# Shaping a minibinder against a bacterial nucleotidyltransferase

The starting design is a 73-residue minibinder that lays two helices against a nucleotidyltransferase from Gammaproteobacteria.

Starting design: MLTRSERRFLRRLYRFLKLLFEKRGLVFKGTESNLSLSSEKITPDFREQIERFMSAFAPSPSTFDKVYRSVFR

Target: MNKRLTNNLKRERQVIAQESARIMIGHGIRDYSHAKQKAADRLNMSSNGSLPSNKEIELAISEQLQIFDSKNHEKLLRKMRKTALSIMQIFKAYSPRLVGPVLKGTADKNSAINFHIFTDSPESIAFEITNMNIKFKSYERRLKTCHGNFAMYAGFEFNFNNEIIQITIFPFDGIRQSPNSPINGKPMKRADINVVINLLANV

A model of the two together, with the target as the first chain:
């Protein structure tokens, strides 16, 4: 009977998802694939068909943060979102979009605040950060486009208000074409400044 | 002979220098093909900002070294 085997596989996925969330929260691991493999190894559950999706792990992260420290999580998230608003105001000429854990509410103390910005002149972004008297590092990020192809995007990382800021730079026309989320494979959710203002206004 | 990536780097460095000088009320006198700052008064802070940009945008360590020596000779 397939029902009993299906229920066992679903239970195994849930156990691995919870352990993956614990590893990502407690050990600062940001790579979903690394965390789920490490969780499966710790639990002696090496099963190709039973690994949780990135979405299942994200839900487990949110659940664990709520259970153990919901008041402090809300304060942390609010602080990160206020910092995000400040960054978006600084870079408003580049149509900034908040993405990732701070937007979704799954951020923890080790999370960076992630943005997408849109320009064909990345040197202008370097100038803006330099104009703030802030030191930055460059990075490259591989993202799956909405067409299924991988593309490489340049970005800058810097510290602002004791938060790690990561800005990934897209061509100006990239505002209409969101890359796929590594969590669910659908276009990444991108929040403009008004959405972030509304998130901070909610009580 | 300059590669496509080296030309892009020099163009971006030129634009960055123009922005830095403009912020200080100055005009950068160089060109995309002559980015020397040897005739300019630059502060240690200004130099560090330029070095950081070059580290972020240079396509290779050898291009960084070559352009760095040309800019700061």
């Amino acid at each position: 009977m397939n029902k009993r085997l299906t229920n066992n596989l679903k239970r195994e996925r849930q156990v691995i998802a919870q352990e993956s969330a614990r590893i990502m929260i407690g050990h600062g691991i940001r790579d979903y694939s690394h965390a789920k493999q490490k969780a499966a190894d710790r639990l002696n559950m090496s099963s190709n068909g039973s690994l949780p999706s990135n979405k299942e792990i994200e839900l487990a992260i949110s659940e664990q943060l709520q259970i153990f420290d919901s008041k402090n999580h809300e304060k942390l998230l609010r602080k990160m979102r206020k910092t995000a608003l400040s960054i978006m105001q600084i870079f408003k000429a580049y149509s900034p979009r908040l993405v990732g854990p701070v937007l979704k509410g799954t951020a923890d103390k080790n999370s960076a605040i992630n943005f997408h910005i849109f320009t064909d002149s990345p040197e202008s972004i370097a100038f803006e950060i330099t104009n703030m008297n802030i030191k930055f590092k460059s990075y490259e990020r591989r993202l799956k486009t909405c067409h299924g192809n991988f593309a490489m995007y340049a970005g800058f990382e810097f510290n602002f208000n004791n938060e790690i800021i990561q800005i990934t730079i897209f061509p100006f026309d990239g505002i209409r074409q969101s890359p796929n989320s590594p969590i669910n494979g659908k276009p990444m959710k991108r929040a403009d400044i008004n959405v972030v203002i509304n998130l901070l206004a909610n009580v | 002979m300059l590669t496509r990536s080296e030309r892009r780097f020099l163009r971006r460095l030129y634009r960055f220098l123009k922005l830095l000088f403009e912020k200080r009320g100055l005009v950068f006198k160089g060109t995309e093909s002559n980015l020397s700052l040897s005739s300019e008064k630059i502060t240690p802070d200004f130099r560090e900002q330029i070095e950081r940009f070059m580290s972020a945008f240079a396509p290779s360590p050898s291009t960084f070294d070559k352009v760095y020596r040309s800019v700061f000779r």

All structures and changes in binding described here come from computation, and none has been measured.

The binder's first helix follows a helix of the target. Binder residues R12 and R15 form salt bridges with target E123, while F16, L19, L20 and K23 gather around target F127. From the binder's second helix, F53 and F57 reach target A126, Q49 meets T130, and E48, R52 and A56 face a target loop carrying K135 and F136.

Each mutant is built from the current lead, meaning the best design so far, and is compared with it. All swaps are in the binder.

## The cluster around target F127

The first mutant combines R15H and L20F. R15 pairs with target E123, and L20 rests against target F127. Predicted affinity falls sharply, and the model finds no convincing placement for the binder. Histidine is shorter than arginine and mostly neutral, so it probably forfeits the salt bridge, while phenylalanine may crowd F127. Either swap could be responsible.

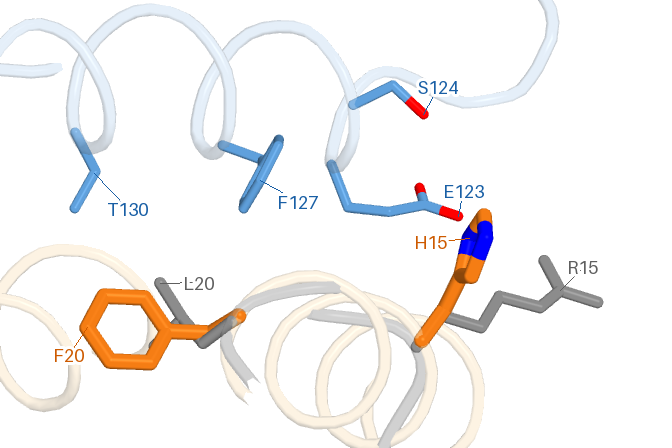
R15H and L20F near target E123, S124, F127 and T130, with old side chains in gray, new ones in orange and target residues in blue. In every panel, a dashed line is a polar contact in that particular model; the description keeps to bonds found in a majority of the models.

L19M and F53Y alter a leucine that touches target F127 and a ring that lies against target E123 and A126. By the model, this mutant is far less likely to bind, and its position is uncertain. Tyrosine may bury a hydroxyl group without a partner, and flexible methionine costs more to hold still than leucine.

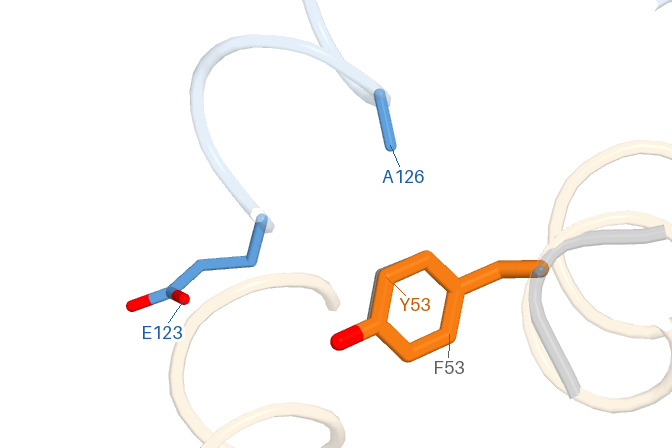
F53Y beside target E123 and A126.

Next, L19F enlarges that same neighbor of target F127, and E48L removes the glutamate paired with target K135. Computed binding goes down steeply, leaving no dependable structure to inspect. A ring may be too bulky at position 19, though the lost salt bridge could also matter. The starting design remains the current lead.

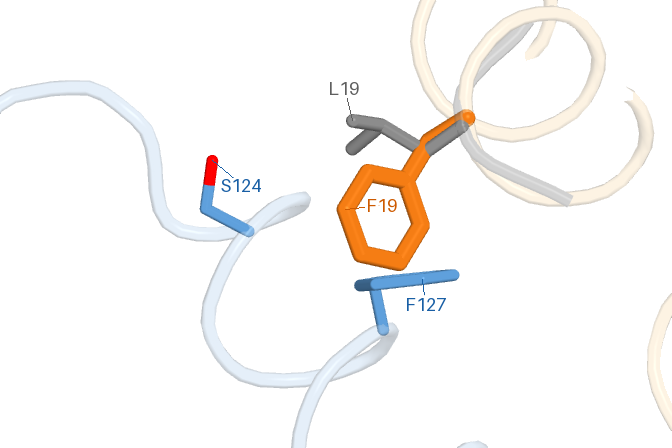
L19F, overlaid on the earlier design's pose, with target S124 and F127.

## The target's loop and neighboring strand

Q49K replaces a glutamine lying against target T130, and A58Q lengthens a binder loop residue that has no lasting contact. Predicted affinity rises, and this mutant becomes the current lead. K49 keeps the T130 contact and adds a hydrogen bond to target N131. Q58 lies along target K137 and hydrogen-bonds to the backbone of S138. Both longer side chains reach new polar partners, which plausibly explains the gain, although their shares cannot be separated.

The binder also shifts. Its R12 leaves target P122 and E123, its L19 gains E123 and S124, and its R52 finds a hydrogen bond to N133.

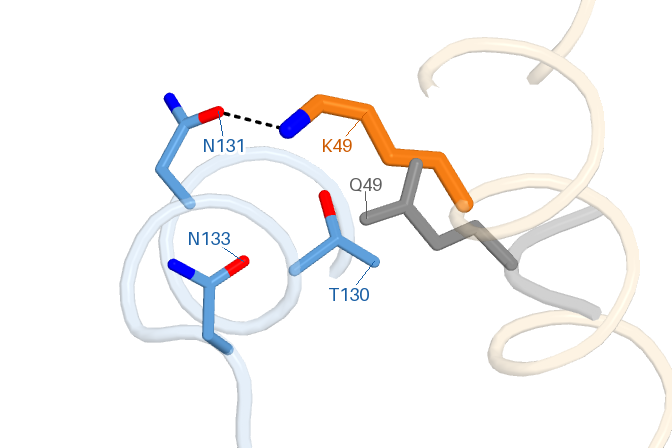
Q49K with target T130, N131 and N133.

On this background, R15L and R52K exchange two arginines, one resting on target E123 and the other bonded to target N133. The pair is predicted to destabilize the complex severely, and no reliable arrangement emerges. Leucine offers no positive charge to the acidic E123. Lysine keeps the charge at position 52 but may lack the reach or geometry for the hydrogen bond.

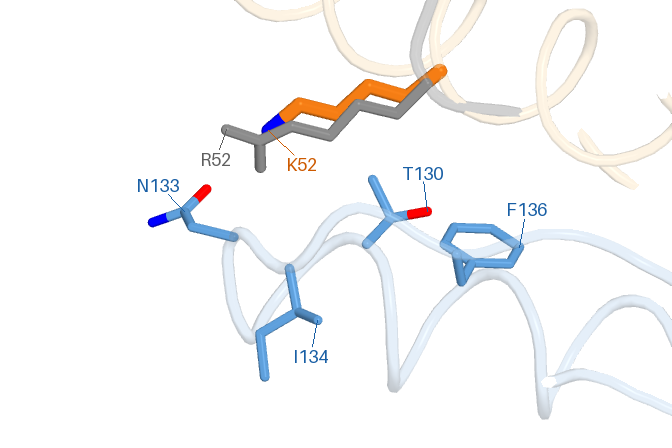
R52K among target T130, N133, I134 and F136.

Another mutant joins L20F to A56V. L20 touches target F127, while A56 sits against target F136 and K137, its backbone hydrogen-bonded to that of S138. Predicted binding is much weaker, with no trustworthy placement. Where two backbones come this close, a branched valine could push them apart. However, L20F has already appeared in a poor mutant and may contribute here too.

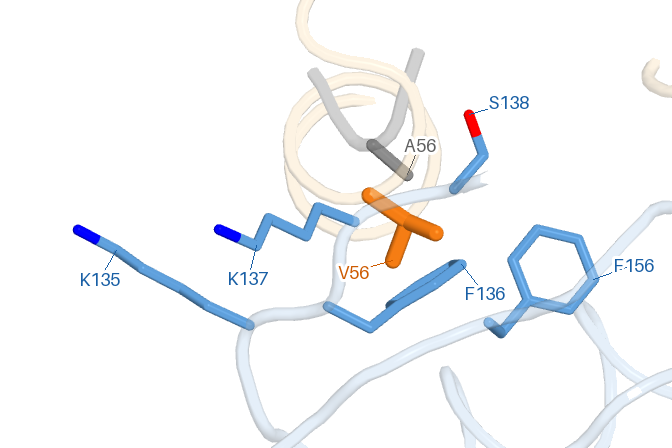
A56V, superimposed on the earlier design's pose, near target F136, K137, S138 and F156.

E48K and R52L change adjacent turns of the second helix. Since the shift, E48 has no regular partner, whereas R52 bonds to target N133. Computed binding goes up, and both swaps pass into the current lead. K48 now supplies a hydrogen bond to N133, and L52 nestles against target T130, N133 and K135. The two appear to divide the work: lysine takes over the polar role while leucine covers the carbon-rich parts of nearby residues.

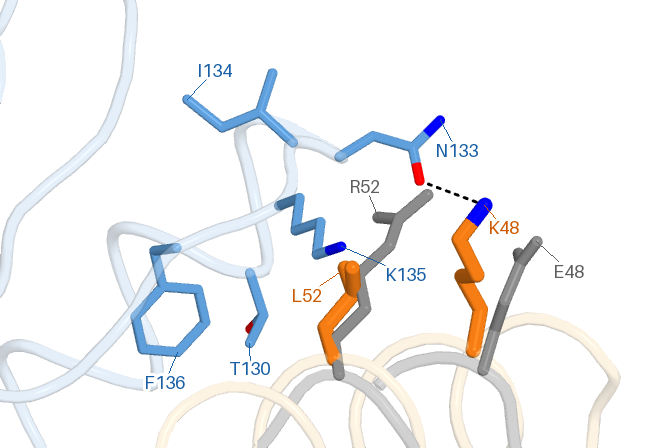
R52L and E48K facing target T130, N133, K135 and F136.

## The nonpolar surface from target A126 to F156

F16L is paired with A56V. F16 spans target A126, F127 and T130, and A56 still lies against F136, K137 and the S138 backbone. Predicted affinity drops a long way, and the model cannot settle the binder on the target. Leucine probably covers less of the target helix than the ring does, and valine may again be too large.

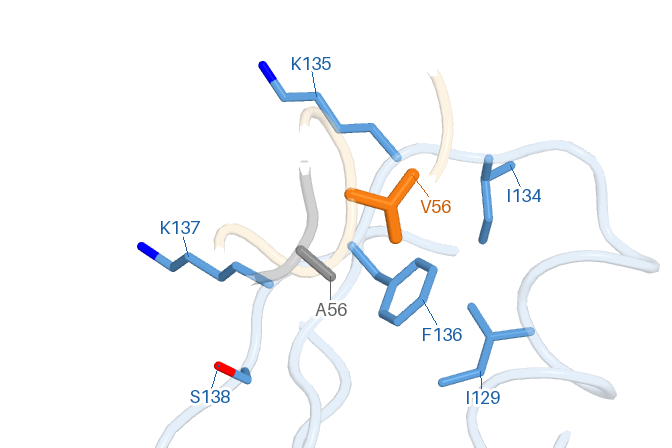
A56V, placed on the earlier design's pose, with target I129, F136, K137 and S138.

K49E and F57E introduce two acids. K49 touches target F127 and T130 and bonds to N131, while F57 now contacts target S138 and F156. The model makes binding far less likely and offers no firm structure. A carboxylate cannot donate a hydrogen bond as lysine does, and stripping water from a charge beside F156 is likely to be costly.

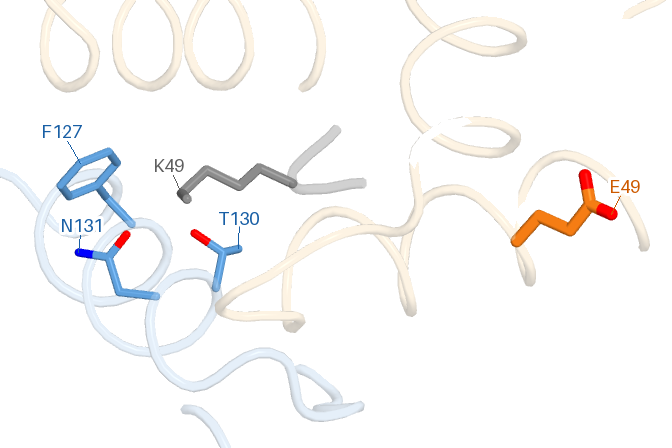
K49E, overlaid on the earlier design's pose, beside target F127, T130 and N131.

F16K and F57A replace two rings, the first lying across target A126, F127 and T130 and the second against S138 and F156. Computed binding goes far down, and the binder's position is unresolved. The likely cause is lost nonpolar packing, since lysine puts a charge into the cluster and alanine leaves little side chain to pack.

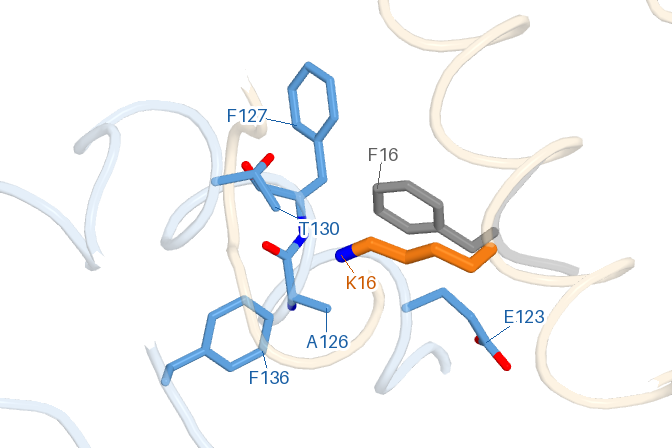
F16K, set onto the earlier design's pose, among target A126, F127, T130 and F136.

F57L changes the same ring beside target S138 and F156, and R73E reverses the charge of the binder's terminal residue, which has no consistent contact. Predicted binding is stronger, making this the current lead. L57 only grazes S138, and E73 has no steady partner either. Elsewhere, binder R12 gains a hydrogen bond to S138, while A56 loses one to that residue but keeps the backbone pairing. These contacts do not clearly explain the gain; perhaps the smaller leucine lets the helices settle more comfortably.

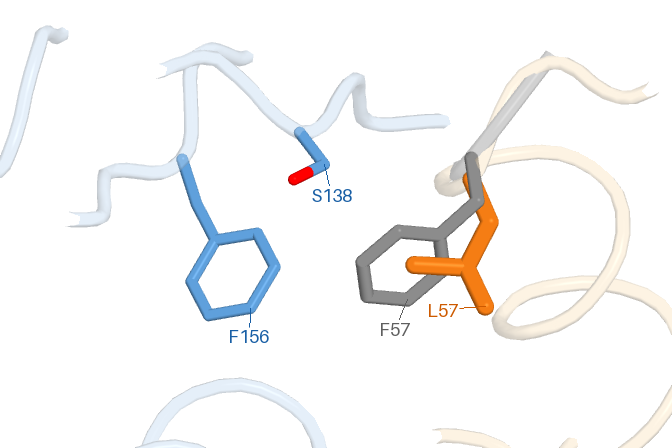
F57L next to target S138 and F156.

## Along the target helix and its flanks

K23P and L52F alter a lysine lying on target F127 and the leucine against target T130, N133 and K135. Predicted affinity falls greatly, and the binder docks differently. P23 merely brushes target P171, while F52 sits on A126 and F127. Proline may distort the first helix, and the larger ring may not fit where leucine does. The new contacts thus belong to a different, less favorable arrangement.

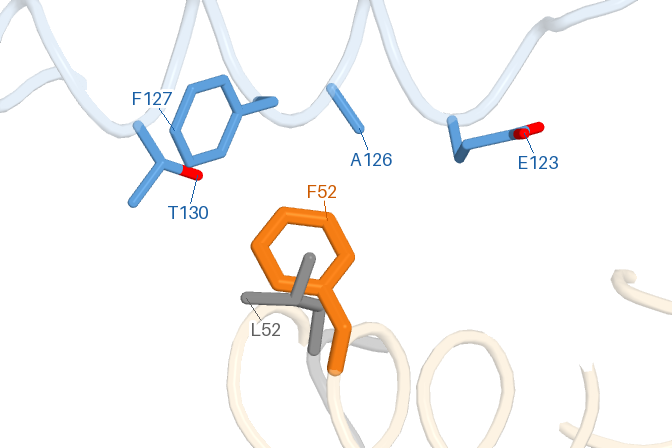
L52F, with the old binder overlaid on the new pose, near target E123, A126, F127 and T130.

L19I reshapes the side chain touching target E123, S124 and F127, and E73R restores arginine at the unengaged terminus. Computed binding is essentially unchanged, so the current lead stays. I19 keeps the same partners, and added contacts elsewhere, including a salt bridge from binder R12 to target E123, bring no net benefit. Unless the swaps offset each other, position 19 accepts isoleucine and the terminal charge matters little. That would point to F57L as the source of the earlier gain, without proving it.

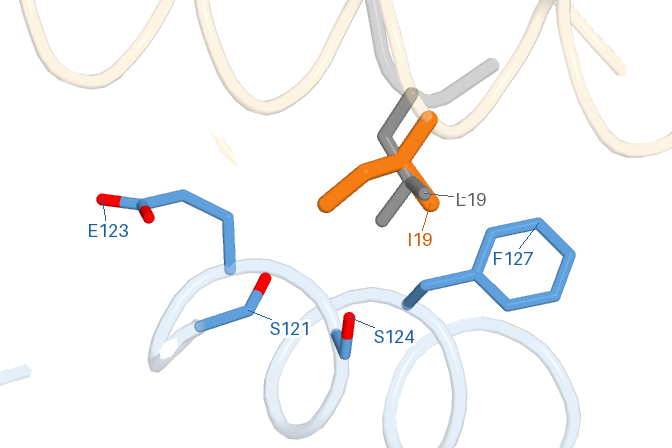
L19I with target S121, E123, S124 and F127.

R15P and A56S come next. R15 leans on target E123, and A56 meets target F136, K137 and the S138 backbone. Predicted binding is weaker. Both new residues preserve those contacts, but a salt bridge between binder R8 and target E140 disappears. Proline lacks the backbone hydrogen that a helix uses, so it may disturb the turns carrying R8. Serine may also fit less well than alanine in its tight space.

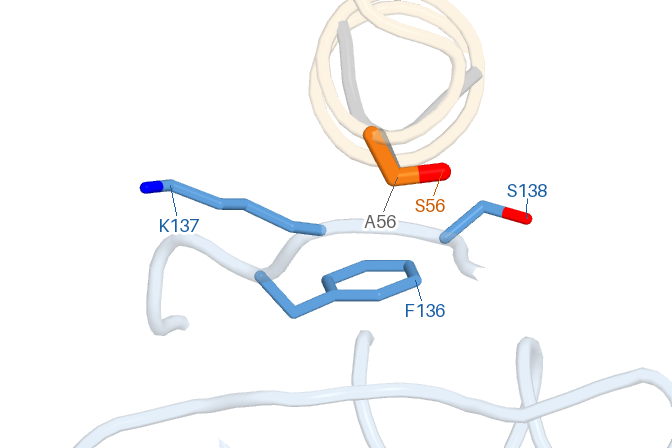
A56S against target F136, K137 and S138.

R12Y replaces the arginine bonded to target S138, while L19M changes the leucine on target E123, S124 and F127. The swaps are predicted to destabilize the complex. Y12 loses the hydrogen bond and only skims target E140, although the backbone of binder A56 regains a bond to S138. Because M19 retains leucine's partners, the missing arginine is the more visible explanation, but methionine's flexibility could also carry a cost.

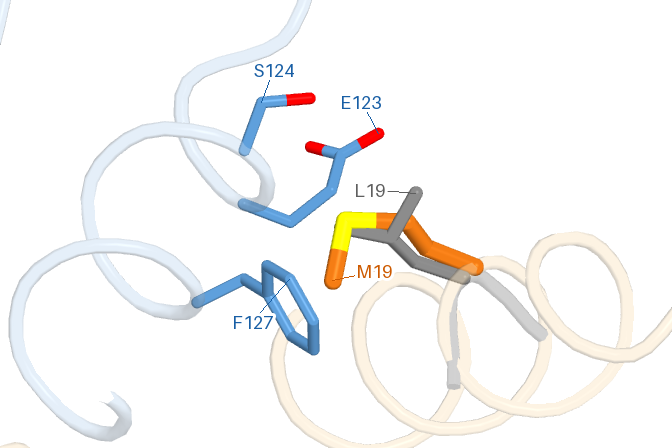
L19M beside target E123, S124 and F127.

K23D and L57K change the charge at two positions. K23 lies on target F127, and L57 makes only glancing contact with target S138. By the model, binding becomes much less likely, with no well-defined complex. Aspartate lacks the long carbon chain that lysine can lay over a ring. Position 57 may need a sizable nonpolar residue despite its slight contact, possibly to support the binder's own packing.

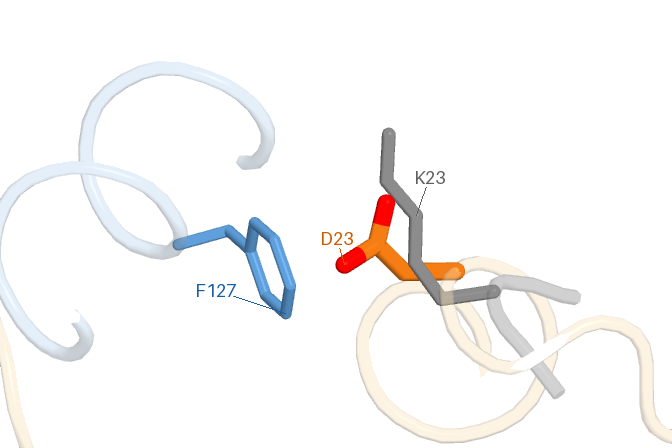
K23D, superimposed on the earlier design's pose, with target F127.

F16L and F53I turn two aromatic residues into aliphatic ones. F16 covers target A126, F127 and T130, and F53 also meets A126. Computed binding drops heavily, and the binder has no clear placement. The small A126 probably leaves a hollow that large rings fill well, so nonpolar character alone may not be enough.

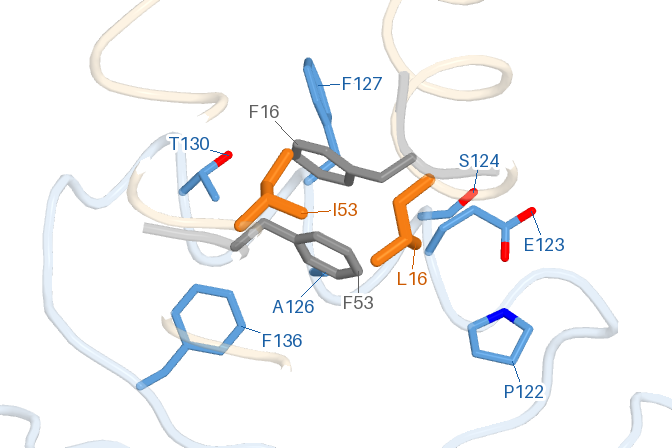
F16L and F53I, overlaid on the earlier design's pose, around target E123, A126, F127 and T130.

K23M and Q58M put methionine in place of the lysine on target F127 and the glutamine that touches target K137 and bonds to the S138 backbone. Predicted affinity falls steeply, and the model yields no reliable complex. Methionine cannot reproduce the hydrogen bonding of glutamine's amide. It could in principle pack against F127, so any cost at position 23 may reflect the missing charge.

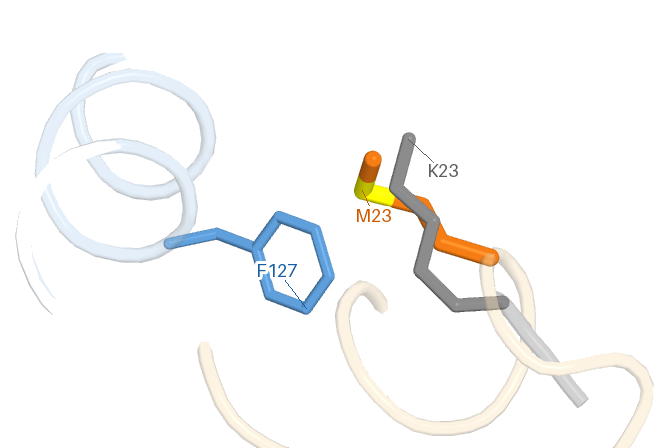
K23M, placed on the earlier design's pose, next to target F127.

## What this target wants from a binder

The best design is the lead established by F57L and R73E, which also carries Q49K, A58Q, E48K and R52L. Its predicted binding is far stronger than that of the starting design, and its interface is modelled with confidence.

Final design: MLTRSERRFLRRLYRFLKLLFEKRGLVFKGTESNLSLSSEKITPDFRKKIELFMSALQPSPSTFDKVYRSVFE

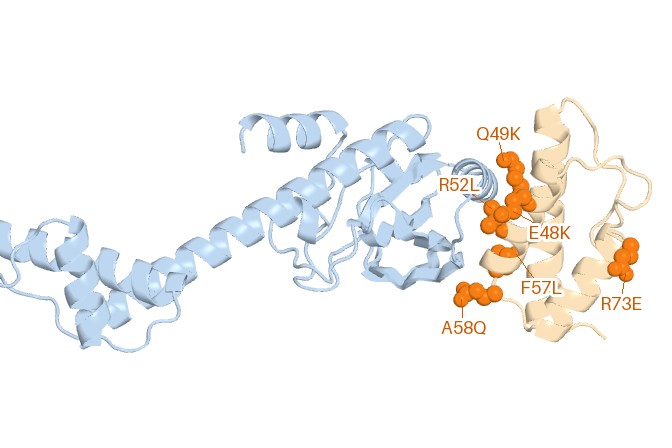
The whole final complex, with the target in pale blue, the binder in pale orange and side chains that differ from the start as orange spheres.

The predictions favor a nonpolar center over target A126 and F127. In the binder, that means phenylalanines at 16 and 53, leucine or isoleucine at 19, leucine at 20 and the long lysine at 23. Arginines line the same first helix, with R8 pairing with target E140, R12 bonding to S138 and R15 resting on E123.

Along the second helix and the loop after it, the model favors long hydrogen-bonding side chains, with K49 reaching target N131 and Q58 reaching the S138 backbone. Leucine suits positions 52 and 57, and a small alanine at 56 lets the backbones meet. K48 arrives together with L52, but its bond to target N133 does not persist in the final interface.

The predictions argue against proline in the first helix, smaller residues in place of the central rings, new rings at 19, 20 or 52, extra bulk at 56, acids at 23 or 49, and charge at 57. Because every mutant carries two swaps, each of these preferences is an inference, best supported where different mutants point the same way.